# Designing a nanobody against a NadR/Ttd14 AAA domain

The target is a bacterial NadR/Ttd14 AAA domain-containing protein.

Target sequence: MRQHRRFLITGCSGGGKSTLTQALARAGYATVPEPGRRIVKEERAGSGRALPWVDPEGFARRALEMATRDLEGAGAVDTFFDRGTLDAHVALHHLTGAPVPGEWPYSQPVFCVPPWREIFVNDAERMHDFGVAEAEYRRILTALGASEVQYHIVPKLSVEERLAFVLERI

Starting nanobody, numbered sequentially rather than by an antibody scheme: EVQLVESGGGLVQAGGSLGLSCSASGLISSTSIKGWYRQAPGKQREFVARIDGNGDTTYADTVKGRFTISRDNAKNTVYLQMNSLKPEDTAVYYCSSGFWEFWGYWGQGTLVTVSS

Structure prediction before any mutation:
Amino acid sequence: MRQHRRFLITGCSGGGKSTLTQALARAGYATVPEPGRRIVKEERAGSGRALPWVDPEGFARRALEMATRDLEGAGAVDTFFDRGTLDAHVALHHLTGAPVPGEWPYSQPVFCVPPWREIFVNDAERMHDFGVAEAEYRRILTALGASEVQYHIVPKLSVEERLAFVLERI
Amino acid sequence: EVQLVESGGGLVQAGGSLGLSCSASGLISSTSIKGWYRQAPGKQREFVARIDGNGDTTYADTVKGRFTISRDNAKNTVYLQMNSLKPEDTAVYYCSSGFWEFWGYWGQGTLVTVSS
């Protein structure tokens, strides 16, 4: 018998991953928040050497380590991950040229959020532009397309409709 | 103790050019992504230009073709060459570094005034 399923929500910054993850949590599913905010909190309490604005390569390596531990530590329930090892490997490839794995330790399908202008906002913690989000999205799609993983693009619809889209496909 | 220091601001006539620089002090990766942002009086800070660690650039639509971002990793410095300046380019220009959606360092800014 297979263990409980591990679903990845990947895609660009500002594409609605956290909103979708929160909706899944409200619907009673186990969720794991994205590594980046947790890493920033830990690094601010420590040396600060792997902060994303100090050392993006070190940050991405920390993201890979954290995402791996999140998978290993997930409970005996179906769990959704906001970013994962895929996102970290794609970042490391972009920063260093390191190879991207050809397979991923997540249940199929993987869900990928696209960039869309209507929800793309900046705030005190998020200072990025839409063109950067599009480039991130293309790099994620390239990694998904190079593997045998089944994936879906989450439609540009309401939170409730996006939640339904995900739940209909698991 | 990383500090970002902007310089090169000043008064320039419309149609003129100005070069800004952003120097980083302290321990920061030479491949750290850096961006330029600006804030006009009474307005929110807006994106201007960004250069990634691999040298890829992105520009706001309002500055494409007029502004050029570049970097000198040996000096840990990022530049913004601003050509064909317009009065609406008047703002305080800030540089920042970050990765993904996380941006942590901002300078004090340098004022650019473009007279009509």

Nothing here is measured at the bench: every structure and every effect on binding is a model's prediction.

## 1. G98K, F99I and F102Q

With G98K, F99I and F102Q in CDR3, predicted affinity falls below that of the starting design, which remains the incumbent. Originally, binder Phe99 rests against target Pro52, Pro56, Phe59, Ala91 and Leu95, while binder Phe102 meets target Glu34, Gly36, Arg37, Val40, Pro52, Trp53 and Phe59. The mutant cannot be placed reliably. Losing both rings plausibly costs packing, though replacing glycine with a long, charged lysine may also matter.

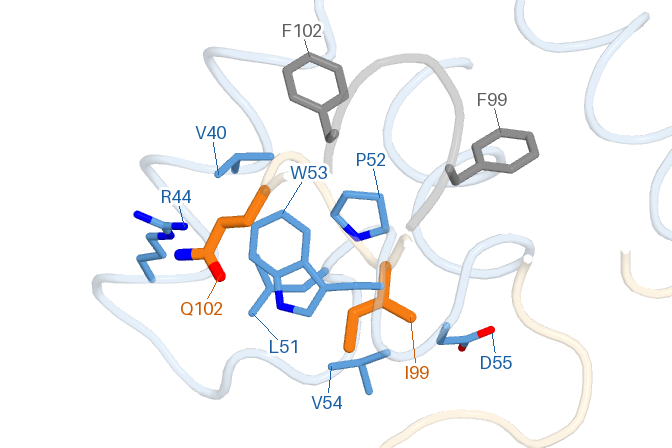
F102Q and F99I overlaid on the incumbent's pose, with old side chains gray, new ones orange and target residues, including Val40, Pro52 and Trp53, blue. In every panel, a dashed line is a polar contact in that particular model; the description keeps to bonds found in a majority of the models.

## 2. T31S, N54G and T58D

The mutant carrying T31S, N54G and T58D is about level in the prediction and is not kept. All three positions are peripheral. Binder Ser31 now grazes target Pro56, Gly54 gives up a faint contact with target His94, and Asp58 only brushes target Gly131. A salt bridge appears between binder Arg50 and target Asp129, without evident net benefit.

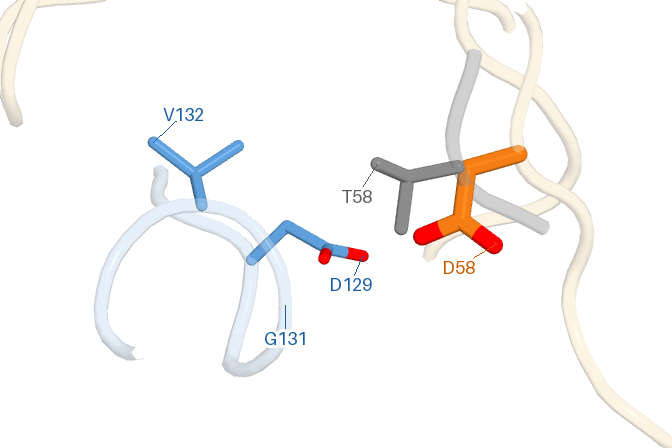
T58D beside target Asp129, Gly131 and Val132.

## 3. F99D, F102Y and G104N

Combining F99D, F102Y and G104N underperforms in silico, so the incumbent stays. No dependable pose emerges. Aspartate would put a charge in the nonpolar patch that binder Phe99 fills, a likely penalty. The added hydroxyl at binder position 102, or a side chain where Gly104 skims target Trp53, could also contribute.

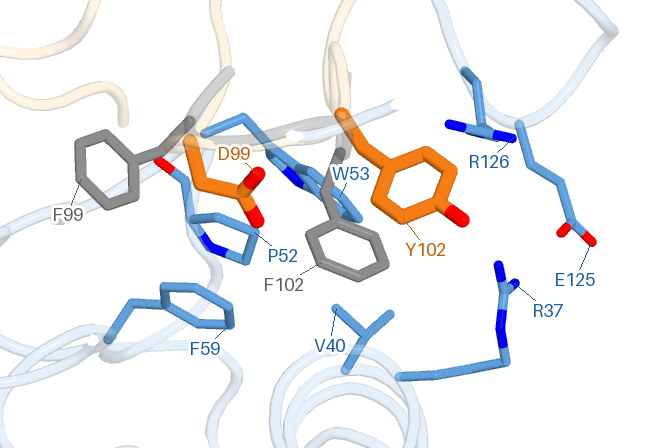
F102Y and F99D overlaid on the incumbent's pose, near target Arg37, Pro52 and Phe59.

## 4. G98S and F102L

G98S with F102L is inferior by the score and is dropped. In the incumbent, binder Gly98 lies just within reach of target Pro52 and Trp53. The new contacts are uncertain, but serine may restrict the loop's backbone, and leucine, though hydrophobic, lacks the flat face that binder Phe102 offers.

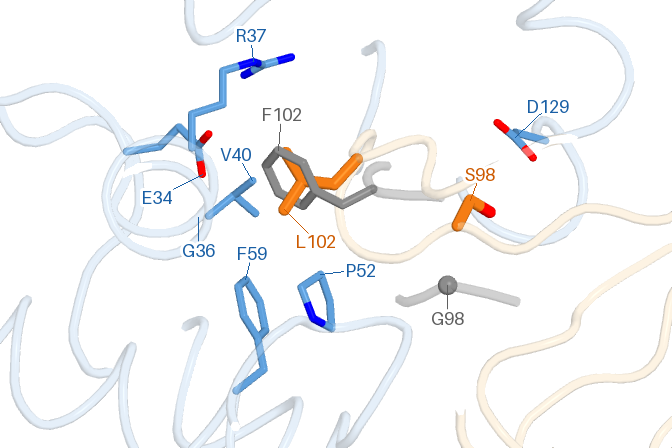
F102L and G98S with target Glu34, Arg37, Val40, Pro52 and Phe59.

## 5. N54R and G104Y

The pair N54R and G104Y comes out behind in the prediction, leaving the incumbent in place. Binder Asn54 only grazes target His94, as binder Gly104 does target Trp53, so there is little direct contact to lose. Added bulk may be the difficulty, but without a trustworthy pose neither mutation can be blamed.

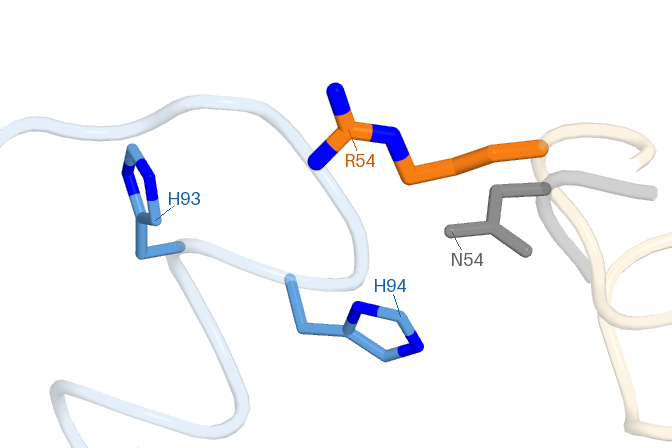
N54R beside target His93 and His94.

## 6. S29T, R50N and F99D

Predicted affinity falls with S29T, R50N and F99D, and none is retained. Beforehand, binder Ser29 shares a backbone hydrogen bond with target Val54, and binder Arg50 leans on target Val132. The mutant's placement is unresolved. Threonine could in principle keep a backbone bond, so the shortened side chain at 50 and the charge at 99 are likelier suspects.

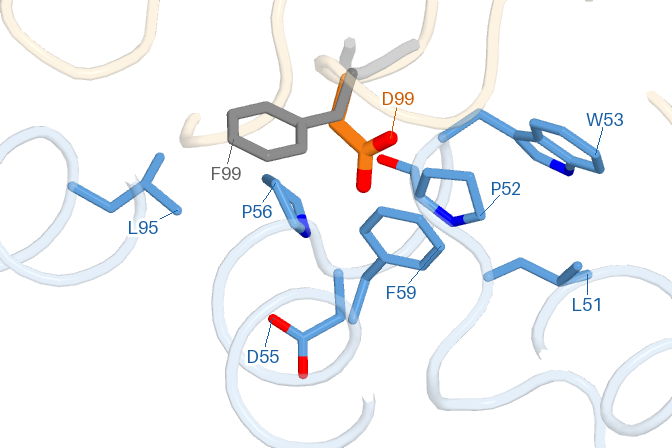
F99D overlaid on the incumbent's pose, among target Pro52, Pro56, Phe59 and Leu95.

## 7. D52T and W103R

A mutant with D52T and W103R underperforms in silico and is set aside. Binder Asp52 hardly reaches target His94, whereas binder Trp103 lies against target Met127 and hydrogen-bonds to its backbone. Trading that broad ring for a flexible cation may undo the contact, although the model gives no firm pose to check.

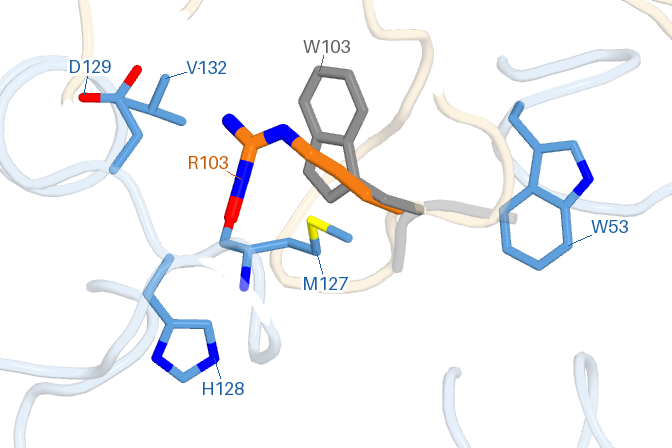
W103R with target Trp53, Met127, His128 and Asp129.

## 8. F102H and Y105D

Together, F102H and Y105D outperform the incumbent in silico by a wide margin, and both are carried forward. Binder His102 keeps the packing against target Gly36, Arg37, Val40, Pro52 and Phe59, loses that against Trp53, and adds a hydrogen bond to Glu34. A flat, polar ring seems to suit this mixed pocket.

Binder Tyr105 had covered target Trp53 and Val54, while Asp105 merely brushes target Arg44, whose charge it may complement. Binder Trp100 also gains packing against target Ala88 and Ala91. Either mutation, or both, could account for the gain.

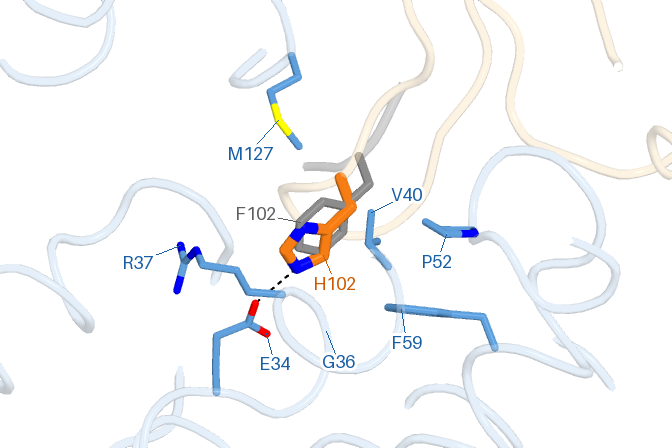
F102H among target Glu34, Gly36, Arg37, Val40, Pro52 and Phe59.

## 9. I28K, G98R and E101I

Adding I28K, G98R and E101I makes predicted affinity fall sharply, and the new incumbent stands. Binder Glu101 hydrogen-bonds to target Ser13 and forms salt bridges with target Lys17 and Arg83, none of which isoleucine can do. The other mutations put long cations where the binder lightly touches target Trp53. No reliable pose separates these possible costs.

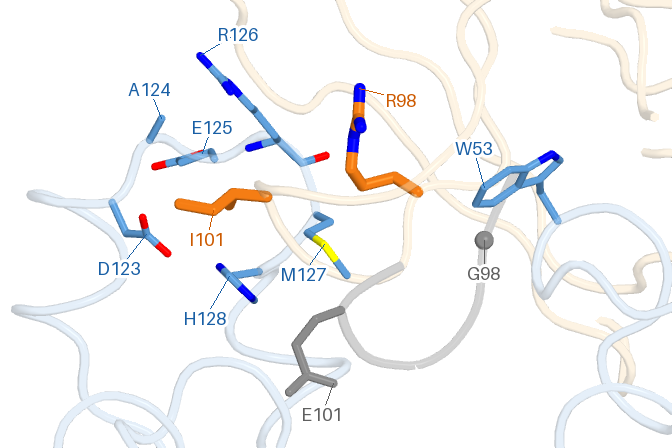
E101I and G98R overlaid on the incumbent's pose, near target Trp53, Arg126 and Met127.

## 10. L27Y and F99L

L27Y plus F99L is far inferior by the score and is discarded. Binder Leu27 makes only glancing contact with target Val54, so suspicion falls on the well-packed Phe99. The mutant's pose is uncertain, but the result suggests that hydrophobicity alone may not replace the ring's shape.

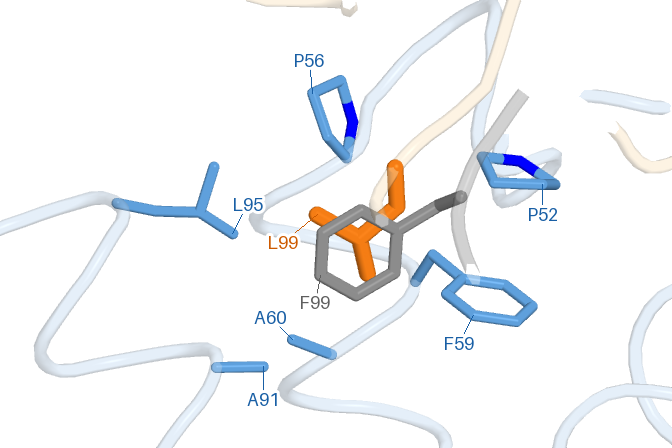
F99L among target Pro52, Pro56, Phe59, Ala91 and Leu95.

## 11. S97K and F99I

With S97K and F99I, the mutant comes out far behind in the prediction, and the incumbent holds. Binder Ser97 sits against target Trp53 and hydrogen-bonds to its backbone. Lysine may be too long for that spot, while branched isoleucine may fill the neighboring Phe99 site poorly. The model settles on no clear arrangement.

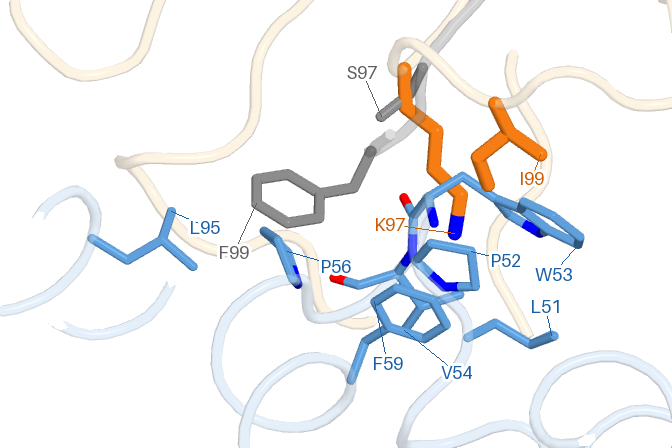
F99I and S97K overlaid on the incumbent's pose, near target Trp53, Pro56 and Phe59.

## 12. S29H, S32R and F99P

The combination S29H, S32R and F99P underperforms heavily in silico and is not adopted. Binder Ser29 and Ser32 are small residues adjoining target Val54 and Pro56, respectively, so larger ones may crowd that surface. Proline both removes the ring at 99 and constrains the backbone. These remain inferences, as the new contacts are undefined.

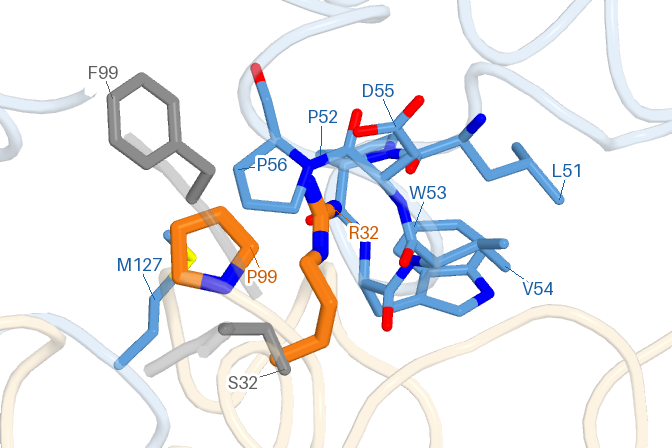
F99P and S32R overlaid on the incumbent's pose, along target Pro52, Val54 and Pro56.

## 13. T58D, H102F and D105Y

Predicted affinity falls steeply with T58D, H102F and D105Y, so the incumbent is unchanged. This mutant is simply the starting design plus T58D, at a position with no steady contact in the incumbent. Undoing the gain of mutant 8 is the likely cause, although the contacts do not explain why a sequence so near the start lacks a dependable pose.

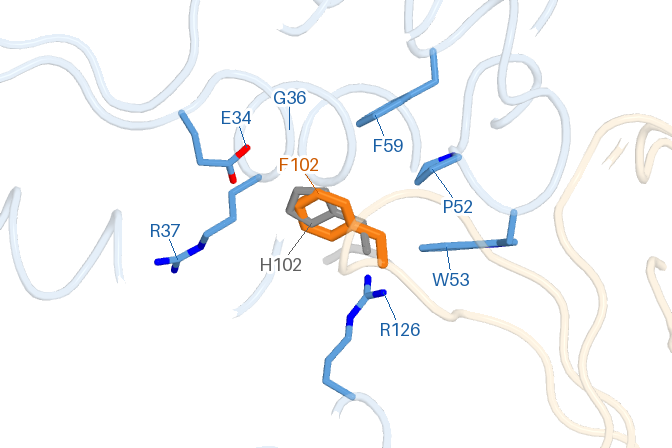
H102F with target Glu34, Arg37, Trp53 and Phe59.

## 14. S29G, S32R and F99K

S29G, S32R and F99K yield a mutant that is much inferior by the score and goes no further. It cannot be positioned with confidence. Lysine would bring charge into binder Phe99's nonpolar site, arginine may crowd target Pro56, and glycine could loosen the backbone that pairs with target Val54.

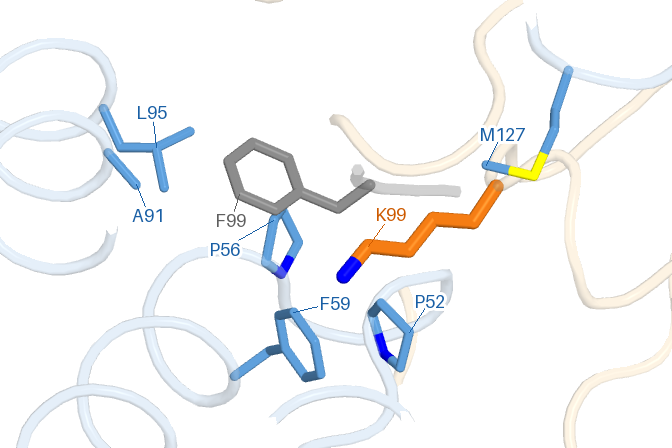
F99K overlaid on the incumbent's pose, among target Pro56, Phe59, Ala91 and Leu95.

## 15. N54D and F99L

The N54D and F99L mutant finishes far behind in the prediction, and the incumbent remains. Its pose is unresolved. Binder Asn54 scarcely touches target His94, so F99L has now fared badly beside two different peripheral mutations. That strengthens the case for the phenyl ring without isolating it.

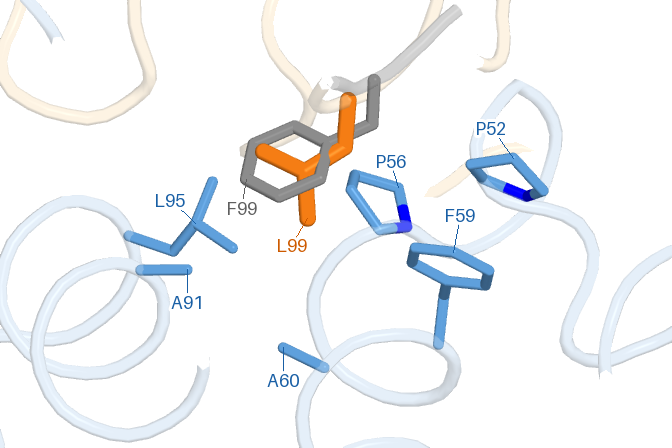
F99L with target Pro52, Phe59, Ala60, Ala91 and Leu95.

## 16. N54R, D56I and H102F

With N54R, D56I and H102F, predicted affinity rises, and this mutant becomes the incumbent. Binder Arg54 hydrogen-bonds to the backbone of target His93 and His94, where asparagine made only faint contact. Its length and charge plausibly suit carbonyls near the end of a helix. Binder position 56 has no steady contact before or after.

Binder Phe102 trades the hydrogen bond to target Glu34 for packing against Glu34 and Trp53, and binder Trp100 loses its packing against target Ala88 and Ala91. Arg54 is an attractive explanation, but it is not tested alone. In hindsight, G104Y looks the likelier problem in mutant 5, and Y105D may have mattered in mutant 8, since histidine proves dispensable here.

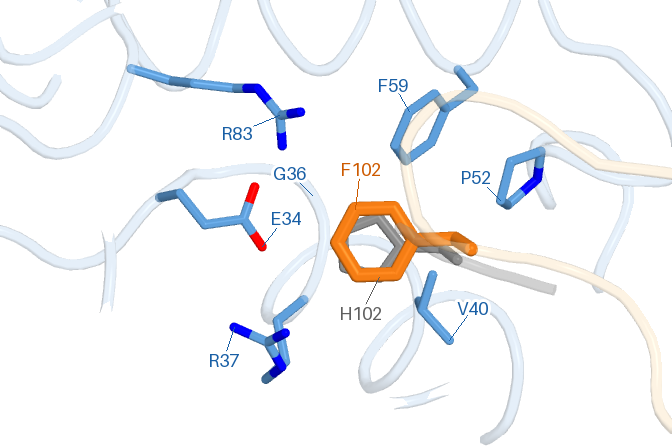
H102F among target Glu34, Arg37, Val40, Pro52 and Phe59.

## 17. F99Y and F102W

F99Y paired with F102W underperforms greatly in silico, and neither is kept. Both binder phenylalanines press against target Pro52 and Phe59, and both replacements are larger and somewhat more polar. No firm pose results, but the adjoining sites may lack room for both enlargements.

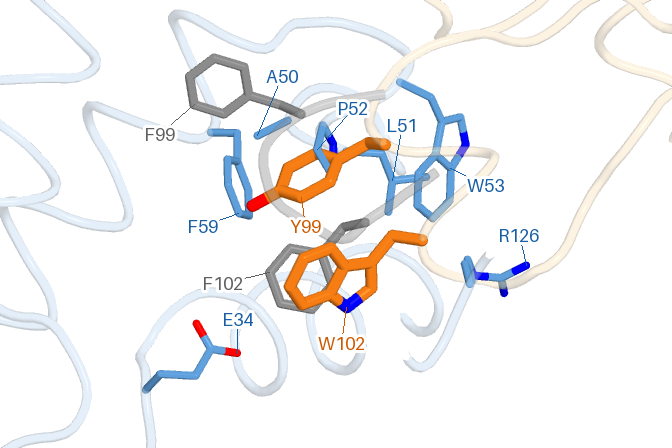
F102W and F99Y overlaid on the incumbent's pose, near target Glu34, Pro52, Trp53 and Phe59.

## 18. S97D, G98P and E101F

A mutant bearing S97D, G98P and E101F is far inferior by the score, so the incumbent stays. Binder Glu101, despite nearby target Glu34, hydrogen-bonds to target Ser13 and here forms salt bridges with target Arg37 and Arg83. Phenylalanine cannot supply those side-chain bonds. Aspartate beside target Trp53 and a rigid proline may also disturb CDR3, though the mutant's contacts are unknown.

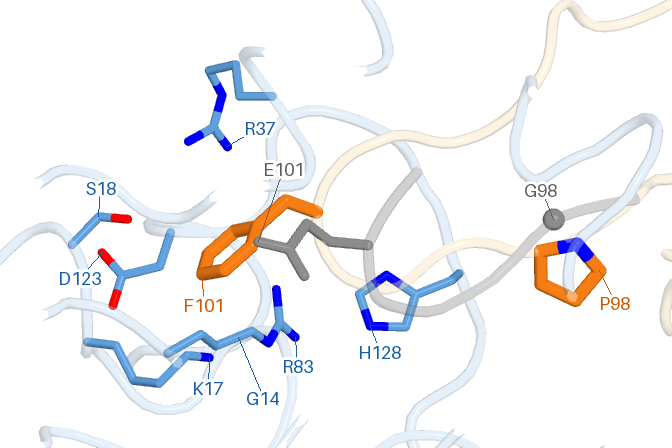
E101F and G98P overlaid on the incumbent's pose, near target Lys17, Arg37 and Arg83.

## What the target wants from a binder

The best design is mutant 16, which differs from the start by N54R, D56I and Y105D. It comes out far ahead of the start in the prediction, with a moderately confident modelled interface.

Final sequence: EVQLVESGGGLVQAGGSLGLSCSASGLISSTSIKGWYRQAPGKQREFVARIDGRGITTYADTVKGRFTISRDNAKNTVYLQMNSLKPEDTAVYYCSSGFWEFWGDWGQGTLVTVSS

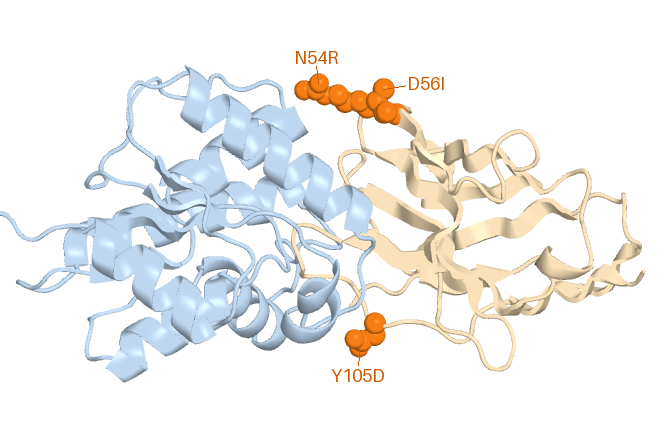
The whole final complex, with the target pale blue, the binder pale orange and the side chains changed by N54R, D56I and Y105D as orange spheres.

The predictions favor an interface carried by CDR3. Binder Phe99 fills the nonpolar patch around target Pro56, Phe59 and Leu95, and every mutant replacing it falls behind, though always with other mutations present. Binder position 102 appears to want a compact, flat ring, either phenylalanine or histidine, and position 101 an acid facing target Ser13 and Arg83. Binder Trp100, never varied, lies against target Phe59, Ala63, Arg83 and Asp87, while binder Trp103 ends up against target Arg126 and His128.

Around this core, the predictions favor keeping binder Ser29, Ser32, Ser97, Gly98 and Gly104 small, next to the target stretch from Pro52 to Pro56. The retained mutations lie at the rim: an arginine at 54 that reaches the target backbone, an aspartate at 105, and an isoleucine at 56 with no evident contact, none proven individually. The predictions argue against charged or aliphatic residues at 99, enlarging both phenylalanines, removing the acid at 101, and adding bulk at the base of CDR3.